# Editing a minibinder against a hemerythrin-like protein

The target is a bacterial hemerythrin-like domain-containing protein, possibly just one domain of it. Its binding site is mostly helical, with a cluster of histidines and a small hydrophobic patch flanked by arginines.

Target sequence: MRHPSLILLSHDHHHGLALALRCRKQALGRIKPMGVQGLEERAKEVREFFANNLERHFQAEEEILFPLIRSYAAESHPVIEDLLKEHQRIRREMARLEEKASLAKILFDLGDLLERHIRREERELFPLFEKYAAPAEAEKIKEEVEKILAGRNPKSKI

Starting binder, 66 residues: MTREEIKELLKKYYEENPEILSKASGNYKVSFKDPNGDTVDLDFFYDKEMKLFLLYIEGDIDIFEL

Computed backbone of the complex, before any changes:
């Protein structure tokens, strides 16, 4: 089981991995509906996931979780630097989802980026939190992360 | 629990609760009693469109088809 302080973030990661796979399948013509309709429906789903889940998810990581892990472990610094760059790239890609002519490539590349990003957080970063966080500090972080995530649009509650 | 034991619990849950295939995509939590009477909790994501289960196992998020 993932650490309780990380479980709501990991729920977003589950959802994001499923969506990333659907994006890649859509781009390859392997999931219905096919063609332009399917690409546009998937792009809408990605924009909704970003607005409803990832915006606050990135905020909680950037404001609470990443600074804490950085303070614990010097080996986290290069990983966090890369992850922050990926957050910015994902933010920029949201605007590109309106580019009809390149949408299949955009969805494929974004699905690939999102999966790689999520797996790196789960495999390389979250274990450092689990290794170093004292119980009282972990409980405080859990509360702070949940407060940021609770500011989400109620429609996105999953 | 091993990866294989977790997969067997999900398979059993599906067999006893076939309505899960009709559920919306999202996060779900289920509890089982193992043969020793201990509670085992599974916290997973179900993707209805692809009929996939995603959950944290042994340091990673695993993706299953049943």
């Amino acid at each position: 089981m993932r650490h309780p302080s990380l479980i709501l973030l990991s729920h977003d990661h589950h959802h994001g991995l499923a969506l990333a796979l659907r994006c890649r399948k859509q781009a390859l013509g392997r999931i219905k509906p096919m063609g332009v309709q399917g690409l546009e429906e998937r792009a809408k789903e990605v924009r909704e996931f970003f607005a409803n889940n990832l915006e606050r998810h990135f905020q909680a990581e950037e404001e609470i979780l990443f600074p804490l892990i950085r303070s614990y472990a010097a080996e986290s610094h290069p990983v966090i630097e890369d992850l922050l760059k990926e957050h910015q790239r994902i933010r920029r890609e949201m605007a590109r989802l309106e580019e009809k002519a390149s949408l299949a490539k955009i969805l494929f590349d974004l699905g690939d980026l999102l999966e790689r990003h999520i797996r790196r957080e789960e495999r390389e970063l979250f274990p450092l939190f689990e290794k170093y966080a004292a119980p009282a500090e972990a409980e405080k972080i859990k509360e702070e992360v949940e407060k940021i995530l609770a500011g989400r649009n109620p429609k996105s509650k999953i | 629990m091993t990866r294989e034991e977790i997969k067997e619990l999900l398979k059993k849950y599906y067999e006893e609760n076939p309505e899960i295939l009709s559920k919306a995509s999202g996060n779900y939590k289920v509890s089982f009693k193992d043969p020793n009477g201990d509670t085992v909790d599974l916290d997973f994501f179900y993707d209805k469109e692809m009929k996939l289960f995603l959950l944290y196992i042994e340091g990673d998020i695993d993706i299953f088809e049943l």

The binder initially met this site with its strands and a loop. Its F45, M50, L54 and I61 covered the target's central patch, around H14, L17, A18 and L21, while its acidic D47, E49 and D60 paired with target arginines.

A script chose the edits, making each variant from the best design so far, the baseline. All structures and binding outcomes here were predicted, not measured.

## D41S/E49R/M50V

This variant's predicted affinity was far lower than the baseline's. Binder E49 had formed salt bridges with target R22 and R42, so reversing its charge plausibly caused repulsion. The variant could not be placed reliably, however, leaving each edit's role uncertain.

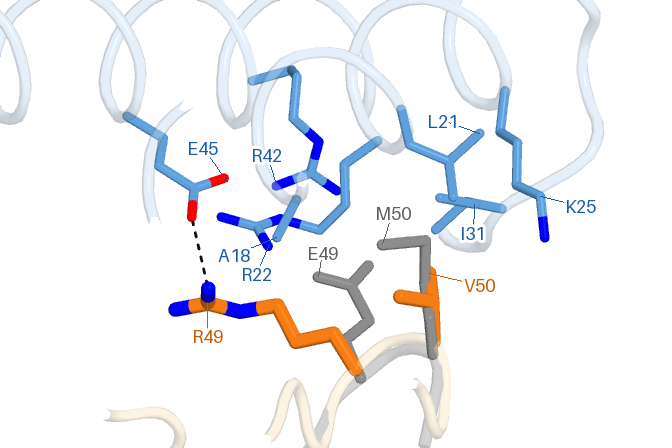
E49R/M50V near target L21, R22 and R42, with old side chains gray, new ones orange and target residues blue. Dashes in these pictures mark polar contacts in a single prediction; the text follows the consensus of the predictions, so the two can differ.

## M50L/G59N

Predicted binding deteriorated after M50L/G59N. Leucine kept methionine's contacts with target L21, R22 and K25, while asparagine added a hydrogen bond to target R2. Binder positions 50 and 54 both lost touch with target A18, but these mixed changes don't clearly explain the decline.

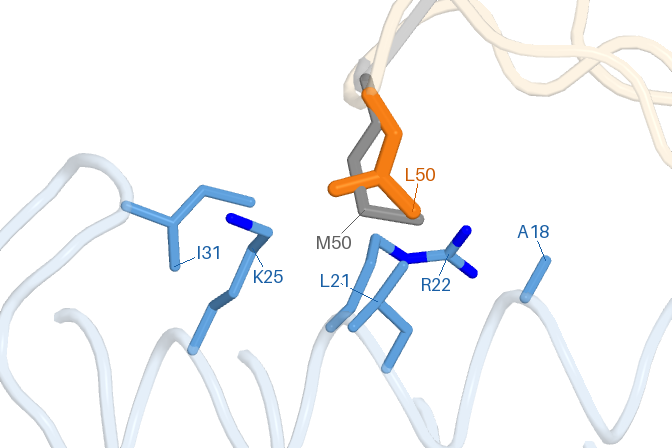
M50L beside target A18, L21, R22 and K25.

## D41Q/F45L/Y56M

The computed effect of these edits was roughly neutral, and the baseline stayed. Binder L45 still touched target H14 and H15 but no longer reached A18. Position 56 traded target M1 and R2 for H14, so gains and losses may have cancelled.

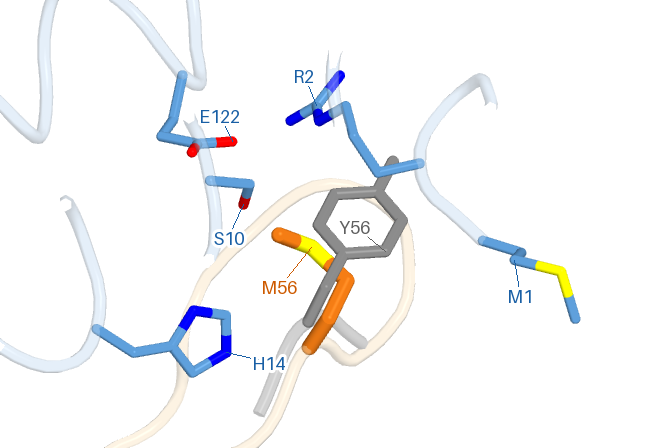
Y56M near target M1, R2 and H14.

## F45V/L54F

Compared with the baseline, F45V/L54F had lower modelled affinity. Valine fell short of target A18, and the new phenylalanine lacked leucine's contact with target H14. Both positions stayed hydrophobic, which suggests that shape mattered too.

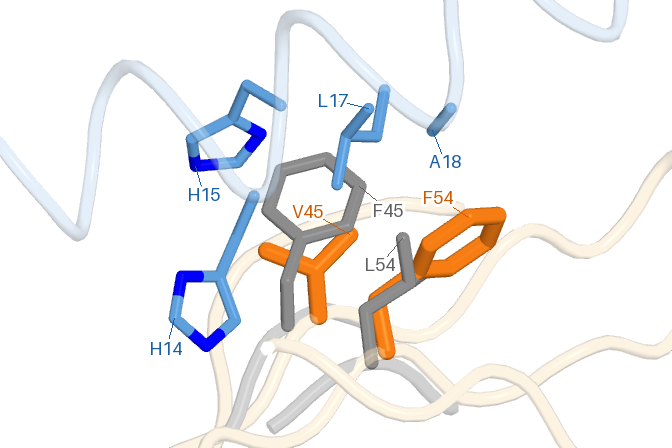
F45V/L54F against target H14, H15, L17 and A18.

## S25W/L54Q/Y56W

Modelled binding weakened with this trio. Binder W25 gained contacts with target H15, A18 and R22, and binder W56 hydrogen-bonded to target E122. Glutamine hydrogen-bonded to target H14 but gave up L17 and A18. Perhaps the additions could not repay that lost hydrophobic packing.

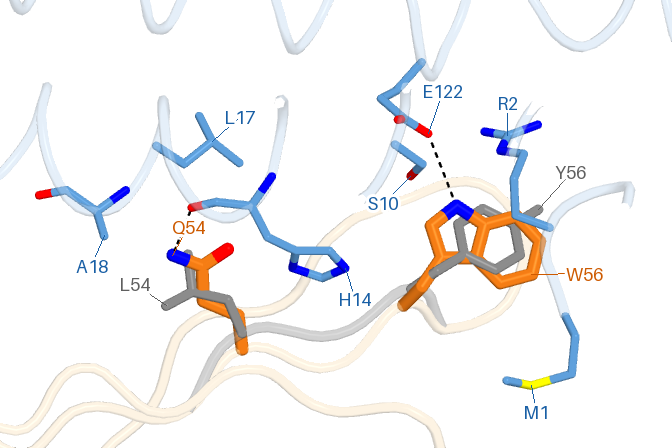
L54Q/Y56W near target H14, L17, A18 and E122.

## F45L/E49R

The predicted effect of F45L/E49R was strongly unfavorable. Arginine found a salt bridge with target E45, but put positive charge beside target R22 and R42, glutamate's former partners. F45L had already appeared in a neutral variant, making the charge reversal the likelier cause.

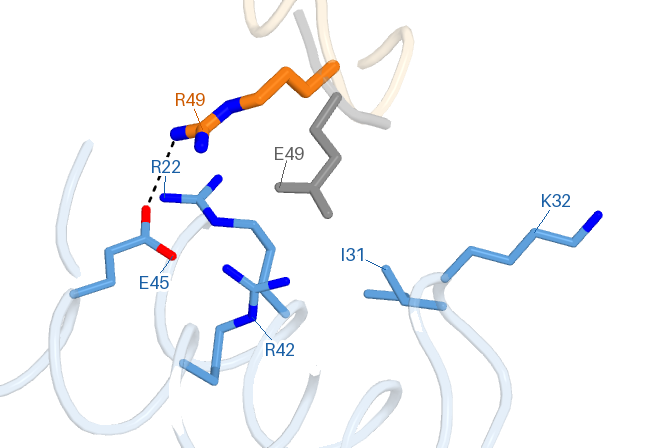
E49R among target R22, R42 and E45.

## D41S/F45W/L54K

This variant's computed affinity fell far below the baseline's. No dependable binding arrangement emerged, so new contacts can't explain it. Binder F45 and L54 had covered the central patch, where tryptophan might be too bulky and lysine's charge costly to bury.

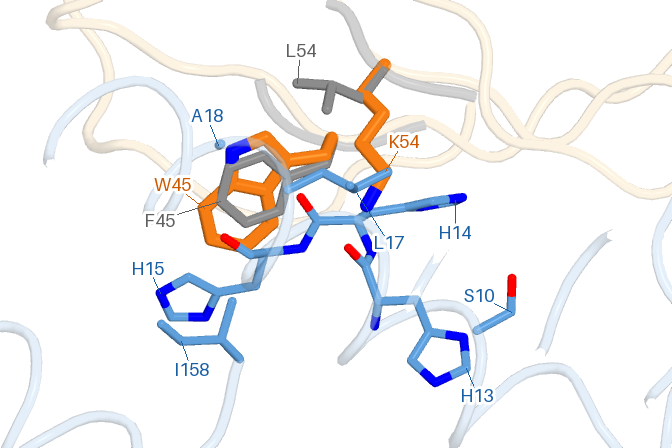
F45W/L54K near target H14, H15, L17 and A18, with the variant laid onto the earlier design's pose.

## P35K/M50L/Y56S

Predicted binding improved after these edits, and all three entered the baseline. Tyrosine had rested against target M1 and R2, whereas the small serine hydrogen-bonded to target S10 and H14. Binder L50 held target L21, R22 and K25, and binder K35 made no lasting contact.

Serine's hydroxyl suits those polar partners and is the most plausible source of the gain, although it was never tested alone.

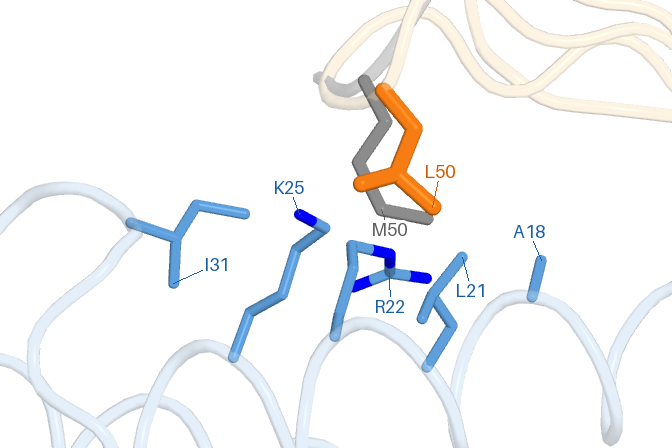
M50L alongside target A18, L21, R22 and K25.

## S56Y/G59Y/I63E

The modelled effect here was strongly unfavorable. Restoring tyrosine exchanged the hydrogen bonds to target S10 and H14 for contacts with M1 and R2. Binder Y59 touched target P127, while binder E63 paired with target R119 but sat near the like-charged E115. Losing serine's bonds and adding repulsion may both have hurt.

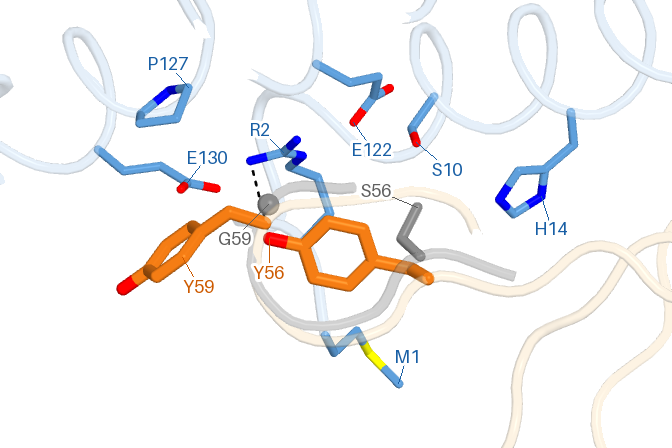
S56Y/G59Y near target R2, S10, H14 and P127.

## L42A/D47E/L50F

Affinity was predicted to be far lower for this variant. Binder E47 kept the salt bridge to target R22, but phenylalanine left target L21 and K25 for I31. Binder E49 also lost target R42, and binder S56 lost target S10. Larger side chains may have shifted the fit, while L42A, which made no steady target contact, could have loosened the binder's fold.

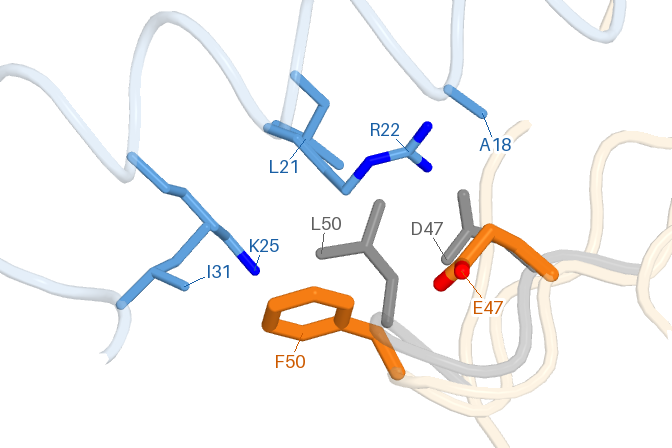
D47E/L50F near target L21, R22, K25 and I31.

## D43G/D47V/L54F

Computed binding deteriorated sharply with these edits. Glycine erased a hydrogen bond to target H11, and valine touched target R22 without pairing with its charge. Phenylalanine added contact with target A18, apparently too little to offset the missing polar interactions.

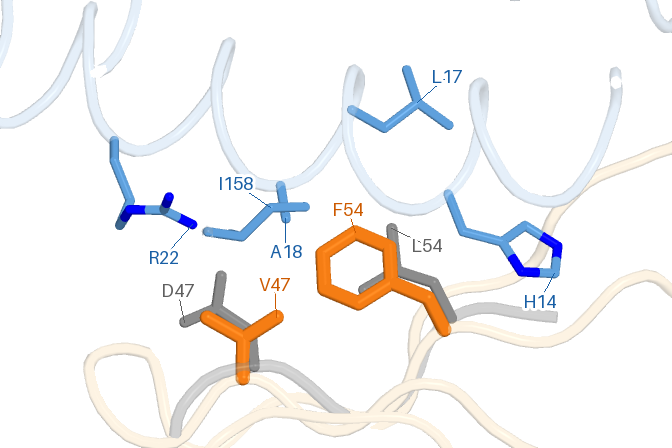
D47V/L54F beside target L17, A18 and R22.

## D47M/E49D

The expected effect on binding was strongly unfavorable. Methionine lay against target A18 and R22 but could form no salt bridge. The shorter aspartate at binder position 49 kept target R22 and lost R42, suggesting that reach mattered alongside charge.

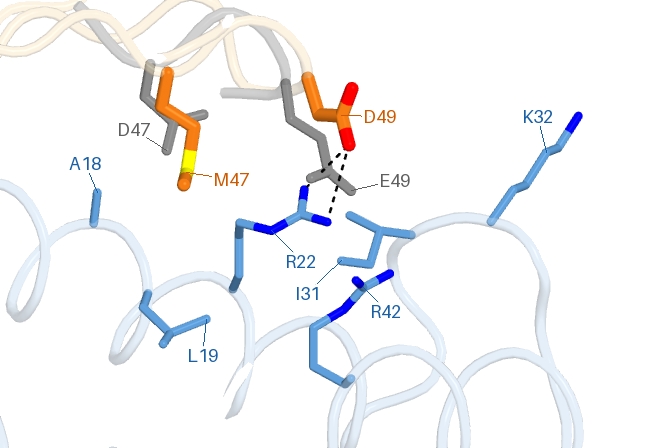
D47M/E49D near target A18, R22 and R42.

## F45L/D47M

Relative to the baseline, this pair gave far lower predicted affinity. The complex was too uncertain to read contacts from. Still, methionine could not reproduce binder D47's salt bridge to target R22, a loss shared with the previous two variants.

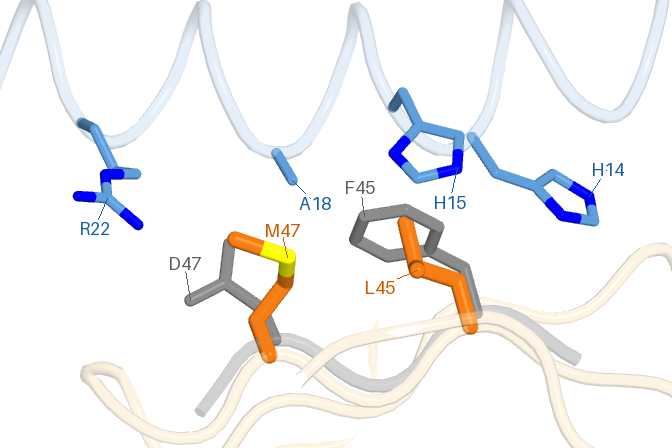
F45L/D47M with target H14, H15, A18 and R22.

## L52I/G59N

Modelled binding improved after L52I/G59N, and both edits were carried forward. Binder position 52 only grazed target L21, before and after. Where glycine had made little contact, asparagine hydrogen-bonded to target R2 and rested against P127.

Those contacts may have helped, but they also appeared in the unfavorable M50L/G59N variant. Any benefit seemed to depend on the surrounding sequence, and L52I may have contributed.

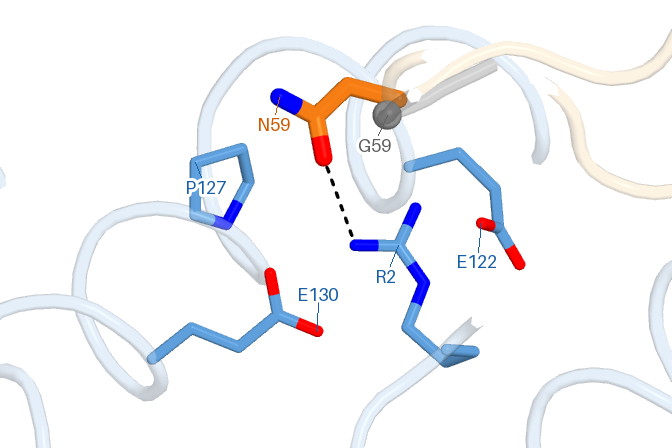
G59N near target R2, E122 and P127.

## P18E/K33I/E58D

The computed effect was favorable, and this variant became the baseline. None of these binder positions made steady contact with the target before or after, so the contacts don't explain the gain.

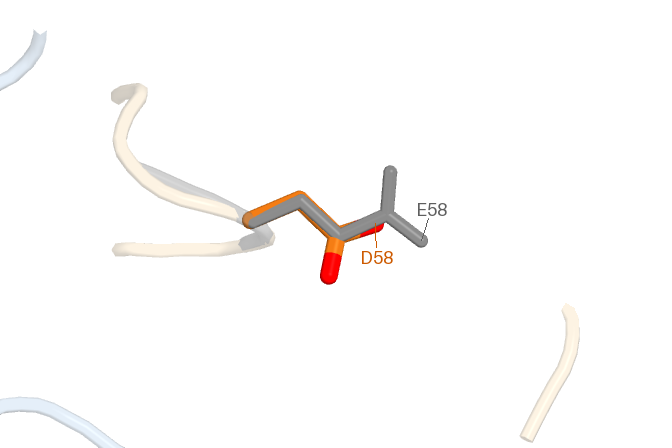
E58D, with no target residue close enough to be drawn.

## L55I/S56W

This variant's predicted affinity was lower than the baseline's. Binder position 55 still only brushed target H14. Tryptophan lay against target M1 and R2 and hydrogen-bonded to E122, but serine's bonds to target S10 and H14 disappeared, probably a poor trade.

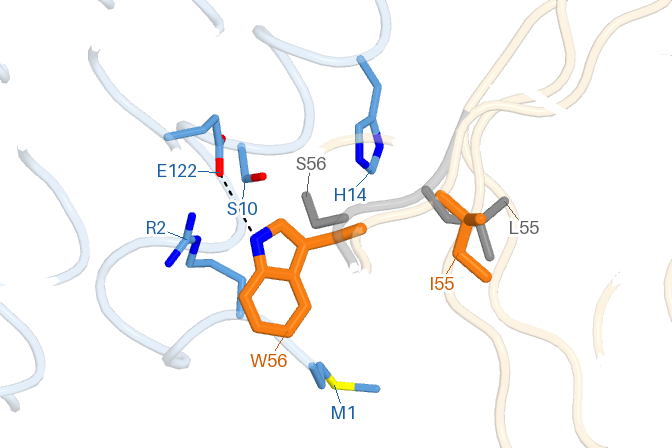
L55I/S56W near target R2, S10, H14 and E122.

## What this target wants from a binder

The best design combined P18E/K33I/P35K/M50L/L52I/Y56S/E58D/G59N. It was predicted to bind far better than the starting design, with a confidently modelled interface.

Final sequence: MTREEIKELLKKYYEENEEILSKASGNYKVSFIDKNGDTVDLDFFYDKELKIFLLSIDNDIDIFEL

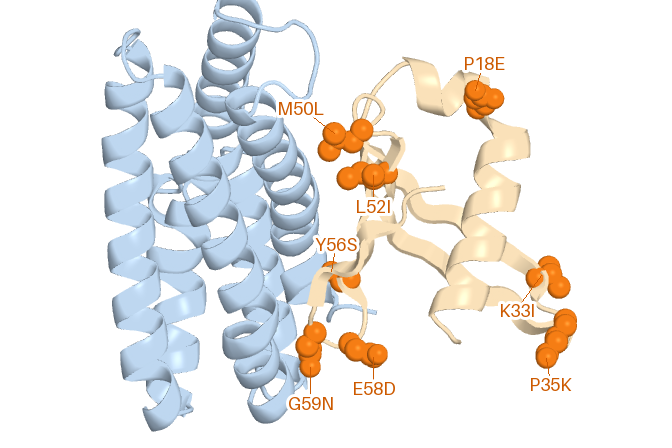
The final complex, with the target pale blue, the binder pale orange and side chains that differ from the start as orange spheres.

The predictions favored acidic side chains facing the target's arginines: binder D47 against R22, and binder E49 reaching both R22 and R42. Binder D60, never edited, paired with target R119 and R123.

In the middle, they favored hydrophobic residues of fitting shape. Binder F45 covered target H14, H15 and A18, binder L54 covered H14, L17 and A18, and binder L50 lay along L21, R22 and K25. The unedited binder I61 also met target H14 and L17.

Around that patch, they favored compact hydrogen-bonding side chains: binder D43 for target H11, binder S56 for target S10 and H14 and, in this sequence context, binder N59 for target R2.

Because edits always came in groups, these preferences are inferences. The predictions argued most strongly against a positive charge at binder position 49 or removing the acid at 47. They also disfavored variants with polar or aromatic replacements at 54, or with a large aromatic in place of L50 or S56.